The target was a YcfA family protein from the unclassified Parcubacteria group.

Target sequence: MGEYANVKIKKLLNFIKRLVSHNKDLQLVQGGRHNYLVKYPFWSRPFPIPFKQRIVSKFIVKDLKEALVKDNICTEEEFDNEFK

Starting minibinder sequence: SEEEIERAFDRAFEVIEDRYNNNVFSEDDAYDLFDFFSRLFDRTARRIMAAARRAGALTTEAAEDALMDLLSRYFKQIKSRVWDLVELFERRNQ

Predicted structure:
Amino acid sequence: MGEYANVKIKKLLNFIKRLVSHNKDLQLVQGGRHNYLVKYPFWSRPFPIPFKQRIVSKFIVKDLKEALVKDNICTEEEFDNEFK
Amino acid sequence: SEEEIERAFDRAFEVIEDRYNNNVFSEDDAYDLFDFFSRLFDRTARRIMAAARRAGALTTEAAEDALMDLLSRYFKQIKSRVWDLVELFERRNQ
Repeated sequence: MGEYANVKIKKLLNFIKRLVSHNKDLQLVQGGRHNYLVKYPFWSRPFPIPFKQRIVSKFIVKDLKEALVKDNICTEEEFDNEFK
Repeated sequence: SEEEIERAFDRAFEVIEDRYNNNVFSEDDAYDLFDFFSRLFDRTARRIMAAARRAGALTTEAAEDALMDLLSRYFKQIKSRVWDLVELFERRNQ
């Protein structure tokens, strides 16, 4: 069970910030006291990322990857090169 | 087991719905619930994987991948249920 098992919140957020800098429709905002929110116009709901734990749940990481790749915000290779 | 996971989360959602009826519920509260359920799910998934390994059910990479795919599907269901609560609370606040 090693895939995405050690993804640090700081590294994940830095990657998302880089994507935001290249895509005017993508947003990263804080959603309350415990979560950042990734927003994209095609998504009916923001994608929450809990930030109170240093290591992000691998299920959240995998779900985020699927959302980003599905809408061509990044490629699977770009994501996996960063976090695999 | 899968049934134990579903029952535990069902009970947690019922408690949360009851608390909502007595309090103002915000979008921030929904994201706090998502954080809570994500941590609970991670802990539960680790216990399931450990139990399956002890039982000898995870002797191949394919078996491990299959269980992980199943757990990922349950995670998506949990996320969907959190969003259903958000929708319910948004309509009540209108």

All structures and changes in binding described here came from computation, and none was measured in an experiment.

The first candidate changed the binder's serine 38 to valine and phenylalanine 41 to methionine, a pair predicted to be neutral. Val38 kept serine's contact with target Ile60 and also reached target Pro50, while Met41 lay against target Phe59 as the phenylalanine had. Salt bridges to the target's Lys62 and Arg45 disappeared, perhaps offsetting the added packing. The starting design remained the parent sequence.

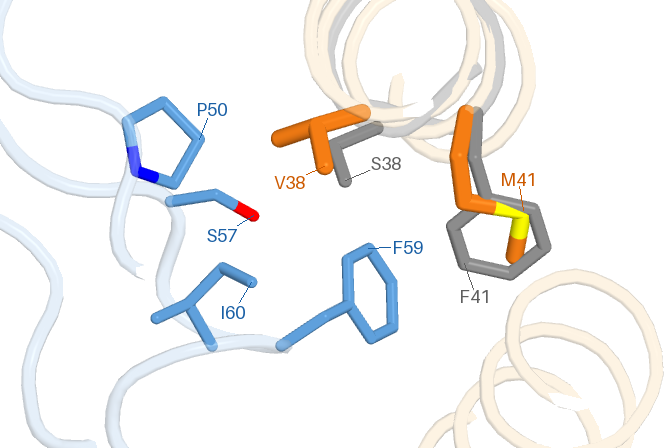
Serine 38 to valine and phenylalanine 41 to methionine, with old side chains in gray, new ones in orange, and target Pro50, Ser57, Phe59 and Ile60 in blue. Dashes in these pictures mark polar contacts in a single prediction; the discussion ignores those that don't recur across predictions.

Changing serine 38 to glutamine was predicted to be beneficial. Where serine had touched only Ile60 on the target, glutamine extended from the binder's second helix to meet Pro50 and Ser57 too, and hydrogen-bonded to Gln53. Its length and amide tip probably suited this partly nonpolar, partly polar patch. This candidate became the parent sequence.

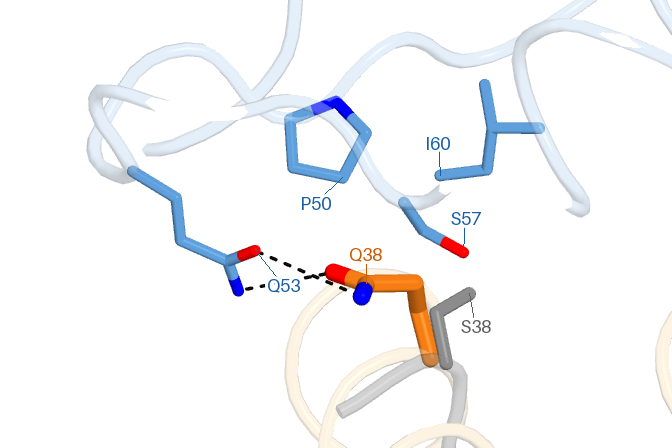
Serine 38 to glutamine, with target Pro50, Gln53, Ser57 and Ile60.

In the third helix, methionine 68 to leucine was computed to make little difference. Methionine had rested against target Lys58 and Phe59, and leucine retained only the Phe59 contact. Methionine's particular shape therefore seemed dispensable, but the substitution was not kept.

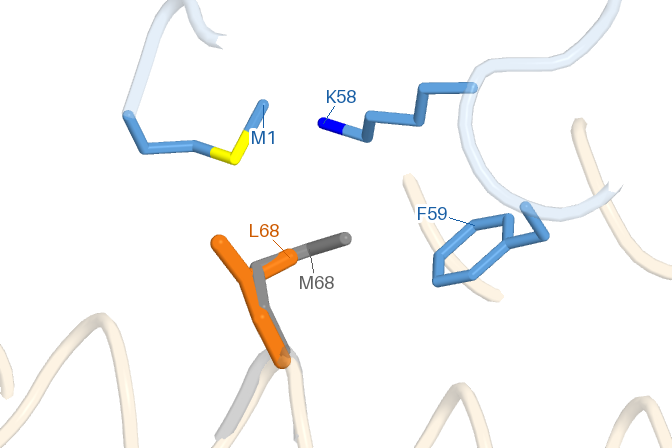
Methionine 68 to leucine, near target Met1, Lys58 and Phe59.

A candidate with alanine 45 changed to glycine was predicted to bind far worse. The alanine's methyl group had pressed against target Phe59, and without it the binder could not be placed reliably. Glycine removes that packing surface and tends to destabilize helices, either of which could have contributed.

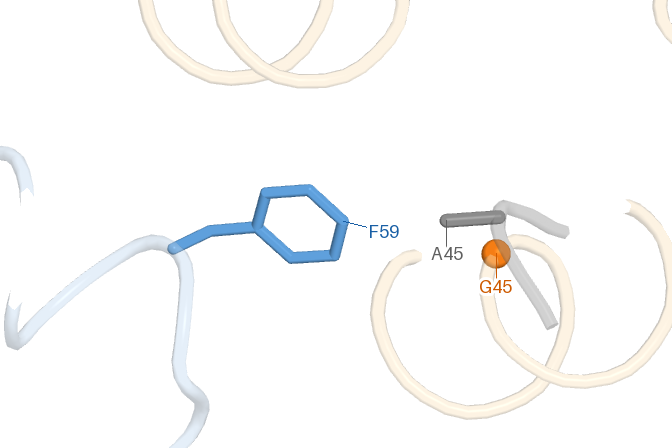
Alanine 45 to glycine, beside target Phe59.

Aspartate 28 to proline, near the start of the second helix, was computed to be favorable. The aspartate had touched target Gly32 and formed a salt bridge with target Arg33, whereas proline made no lasting contact. However, binder Asp32 gained hydrogen bonds to the backbone of target Arg33 and His34. Proline is often tolerated in a helix's first turn, and here it may have helped position that nearby residue. The substitution was carried forward.

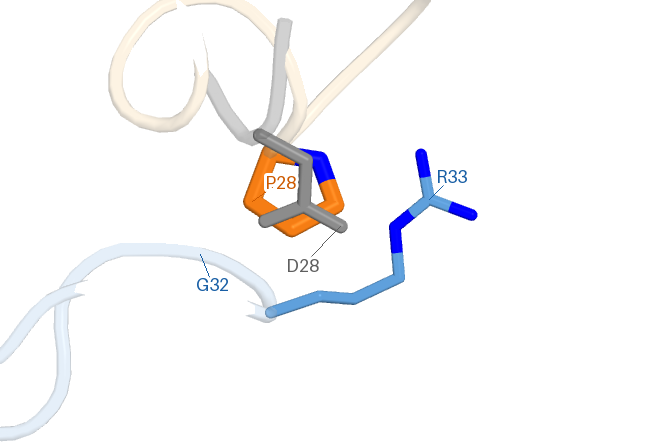
Aspartate 28 to proline, with target Gly32 and Arg33.

Together, phenylalanine 34 to serine and lysine 79 to histidine were predicted to be strongly deleterious. In the parent sequence, Phe34 had packed against target Pro48 and Lys79 had paired with target Asp63. The candidate had no dependable bound arrangement. Serine offers little nonpolar surface, and histidine is shorter than lysine and mostly uncharged, so either substitution could have been responsible.

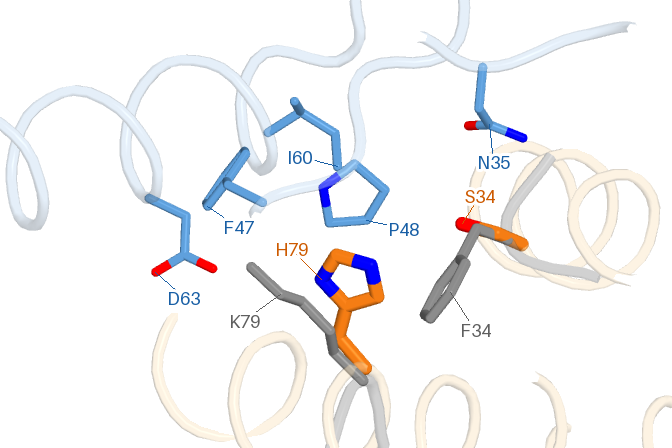
Phenylalanine 34 to serine and lysine 79 to histidine, among target Phe47, Pro48, Ile60 and Asp63.

With aspartate 35 changed to serine, the design was predicted to bind worse. The aspartate had nestled against the target's His34 and Pro50, but serine only grazed these and the target's Asn35. Binder Gln38 also lost a hydrogen bond to target Ser57. Serine may have lacked the reach or the charge for this site.

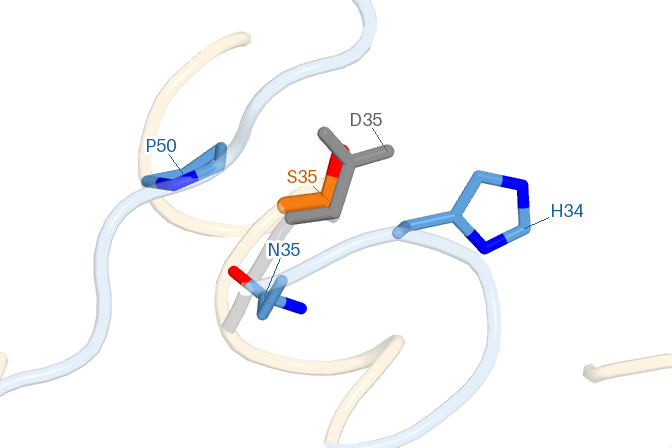
Aspartate 35 to serine, near target His34, Asn35 and Pro50.

Aspartate 35 to asparagine was computed to be unfavorable as well. The amide kept the contact with target Pro50 and hydrogen-bonded to target Asn35, but no longer lay against target His34. Backbone hydrogen bonds involving binder Tyr31 and Asp32 were also lost. Because asparagine is about the size of aspartate, the result suggested that the carboxylate itself mattered.

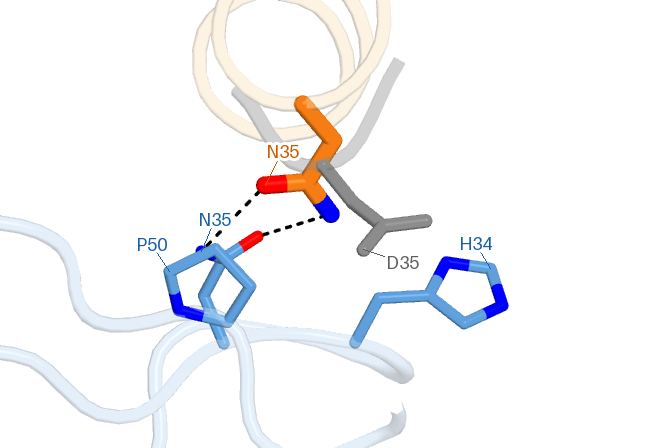
Aspartate 35 to asparagine, with target His34, Asn35 and Pro50.

The next candidate combined tyrosine 31 to glutamate with aspartate 35 to arginine and was predicted to bind worse. Glu31 gave up tyrosine's contact with target Leu37 while adding others at target Gly32 and Asn35. Arg35 still touched target His34 but left target Pro50, and binder Asp32 again lost its bonds to the target backbone. This fitted a preference for aspartate at position 35, although the two effects could not be separated.

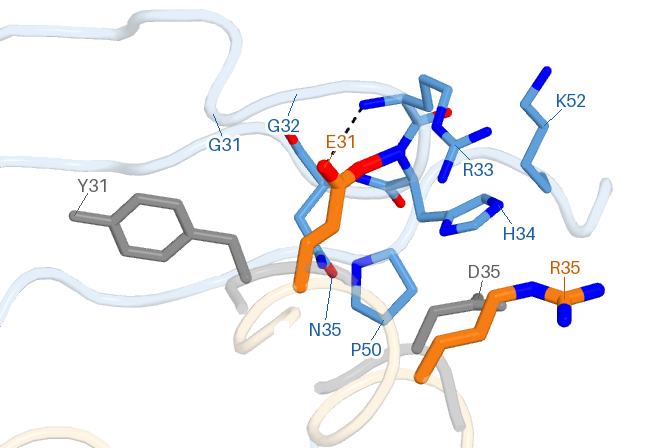
Tyrosine 31 to glutamate and aspartate 35 to arginine, with target Gly31 through Asn35, Pro50 and Lys52.

Farther along the second helix, aspartate 42 to tryptophan was computed to be highly unfavorable. Aspartate had hydrogen-bonded to target Ser57, and the candidate yielded no trustworthy complex. A bulky indole probably could neither fit the same space nor replace the carboxylate as a hydrogen-bond acceptor.

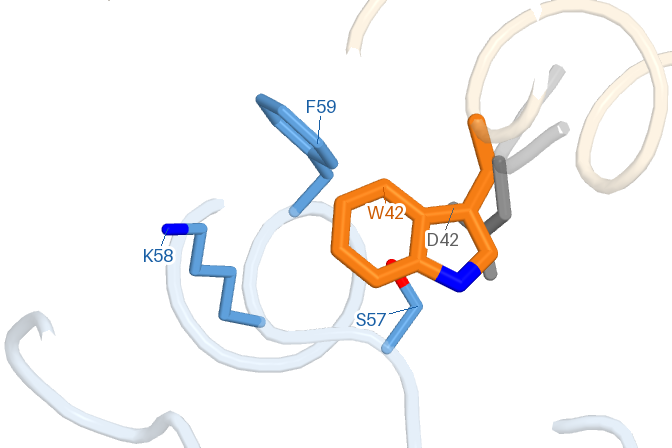
Aspartate 42 to tryptophan, beside target Ser57, Lys58 and Phe59.

Glutamate 61 to methionine, in the third helix, was predicted to be neutral. Glutamate had only brushed target Met1, and methionine found no consistent partner, so the position appeared peripheral. The parent sequence stayed as it was.

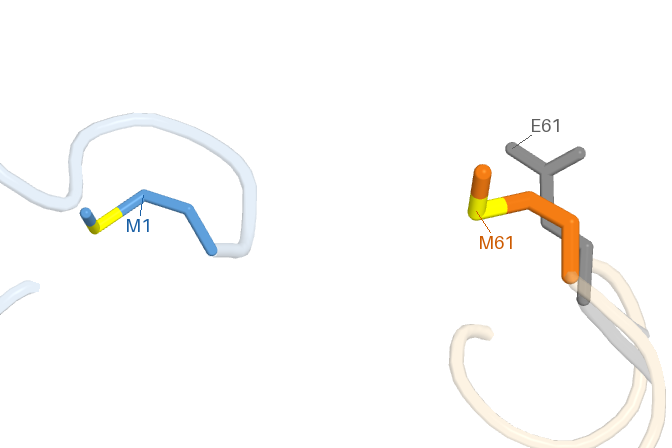
Glutamate 61 to methionine, near target Met1.

Changing lysine 79 to tyrosine gave a candidate predicted to bind much worse. The ring settled against target Pro48, but the salt bridge to target Asp63 was gone. Packing apparently could not make up for the charge pair, whose loss might also have contributed to the earlier result with histidine.

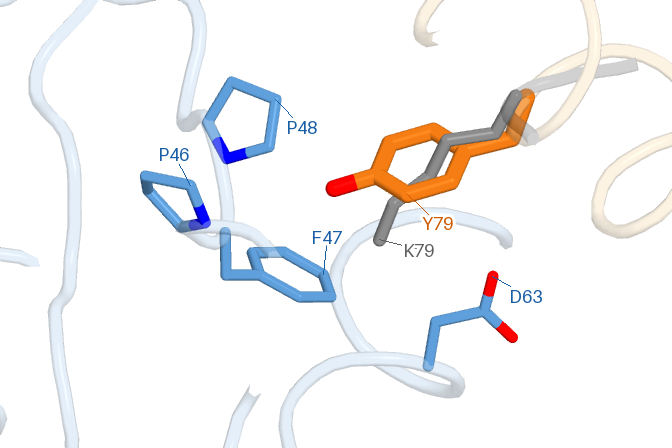
Lysine 79 to tyrosine, with target Pro46, Phe47, Pro48 and Asp63.

Aspartate 10 to glutamate, made together with methionine 68 to aspartate, was predicted to be beneficial. Position 10, in the first helix, had no stable target contact before or after. Asp68 traded methionine's packing against target Lys58 and Phe59 for salt bridges to target Lys58 and Lys62. Binder Ser72 gained a hydrogen bond to that same Lys62, as did binder Gln38 and Arg39 to target Gln53. An acid beside these lysines offered a plausible explanation, though neither substitution was tested alone. Both entered the parent sequence.

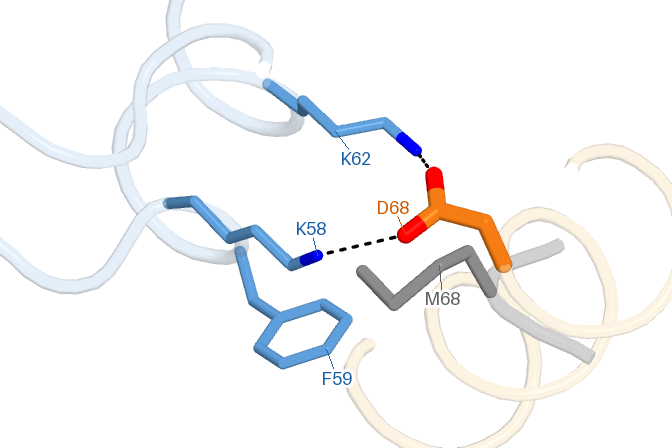
Methionine 68 to aspartate, with target Lys58, Phe59 and Lys62.

A candidate carrying alanine 45 to arginine and glutamate 64 to alanine was predicted to bind worse. Arg45 preserved the contact with target Phe59 but brought a positive charge close to target Lys58, while neither residue at position 64 steadily engaged the target. Repulsion was a likely cause, although the pairing left this unproven.

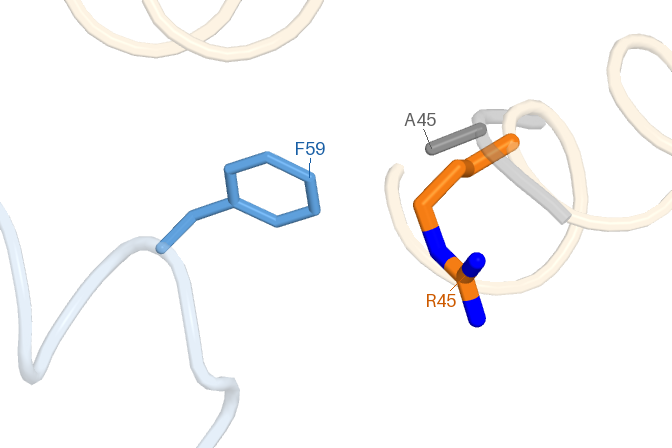
Alanine 45 to arginine, beside target Phe59.

Leucine 71 to glutamine, in the third helix, was predicted to be severely deleterious. Leucine had joined the binder's Phe41, Ala45 and Phe75 around target Phe59, and with glutamine no convincing binding mode emerged. A polar amide was probably costly to bury in this hydrophobic cluster.

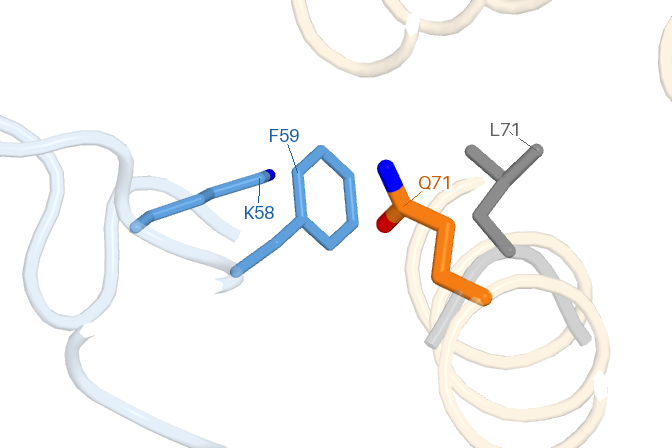
Leucine 71 to glutamine, overlaid on the parent sequence's pose, with target Lys58 and Phe59.

Proline 28 to valine and tyrosine 31 to leucine were together computed to be favorable. Valine packed against target Gly32 and Arg33, which proline had scarcely reached. Leu31 exchanged tyrosine's contact with target Leu37 for one with target Gly32, keeping both the contact with target Gly31 and the backbone hydrogen bond to target Asn35. Binder Asp35 also gained a hydrogen bond to target His34. Glycines leave their backbone exposed, so these aliphatic side chains may have fitted it more closely. Both were kept, with their separate contributions unknown.

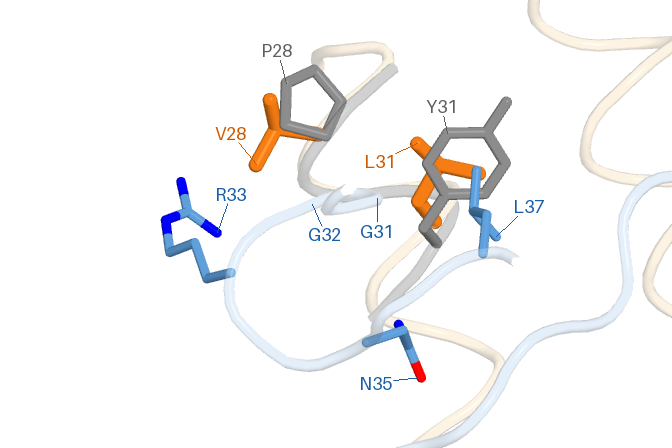
Proline 28 to valine and tyrosine 31 to leucine, with target Gly31, Gly32, Arg33, Asn35 and Leu37.

Serine 80 to alanine was predicted to be neutral. It removed a side-chain hydrogen bond to target Arg45 but preserved the backbone one, suggesting that the hydroxyl added little. The substitution was not adopted.

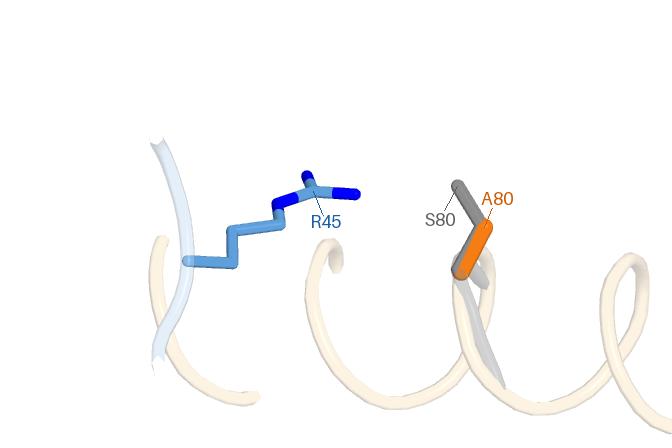
Serine 80 to alanine, beside target Arg45.

The best design carried aspartate 10 to glutamate, aspartate 28 to valine, tyrosine 31 to leucine, serine 38 to glutamine and methionine 68 to aspartate. It was predicted to bind far better than the starting design, through a confidently modelled interface.

Final sequence: SEEEIERAFERAFEVIEDRYNNNVFSEVDALDLFDFFQRLFDRTARRIMAAARRAGALTTEAAEDALDDLLSRYFKQIKSRVWDLVELFERRNQ

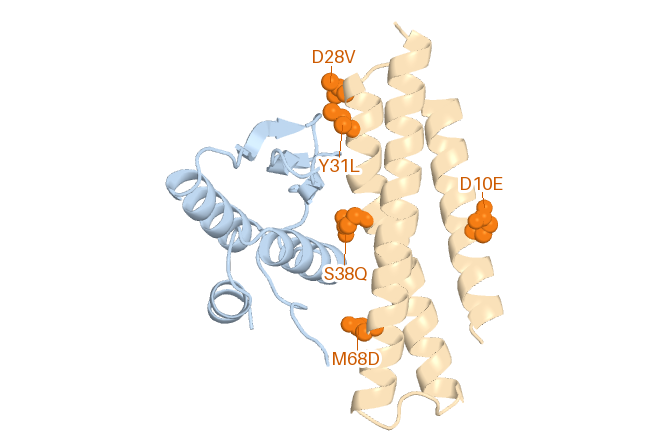
The whole final complex, with the target in pale blue, the binder in pale orange, and side chains that differ from the start as orange spheres.

Overall, the predictions favored a binder whose second and third helices enclosed target Phe59 with nonpolar side chains: Phe41, a small Ala45, Leu71 and Phe75. Around this center they favored complementary charges, most clearly Lys79 facing target Asp63, and probably Asp68 facing target Lys58 and Lys62. The preferred polar residues were a long Gln38 reaching target Gln53, a compact Asp42 at target Ser57, and Asp35 beside target His34 and Pro50. Near the target's Gly31 to Arg33, valine and leucine at binder positions 28 and 31 fared best as a pair, with binder Asp32 bonding to the target backbone.

The predictions disfavored glycine at position 45, a polar side chain at 71, bulk at 42, and every tested replacement of Asp35 or Lys79. A positive charge near target Lys58 also looked worth avoiding, whereas the substitutions tried at binder positions 61 and 80 left predicted binding about the same.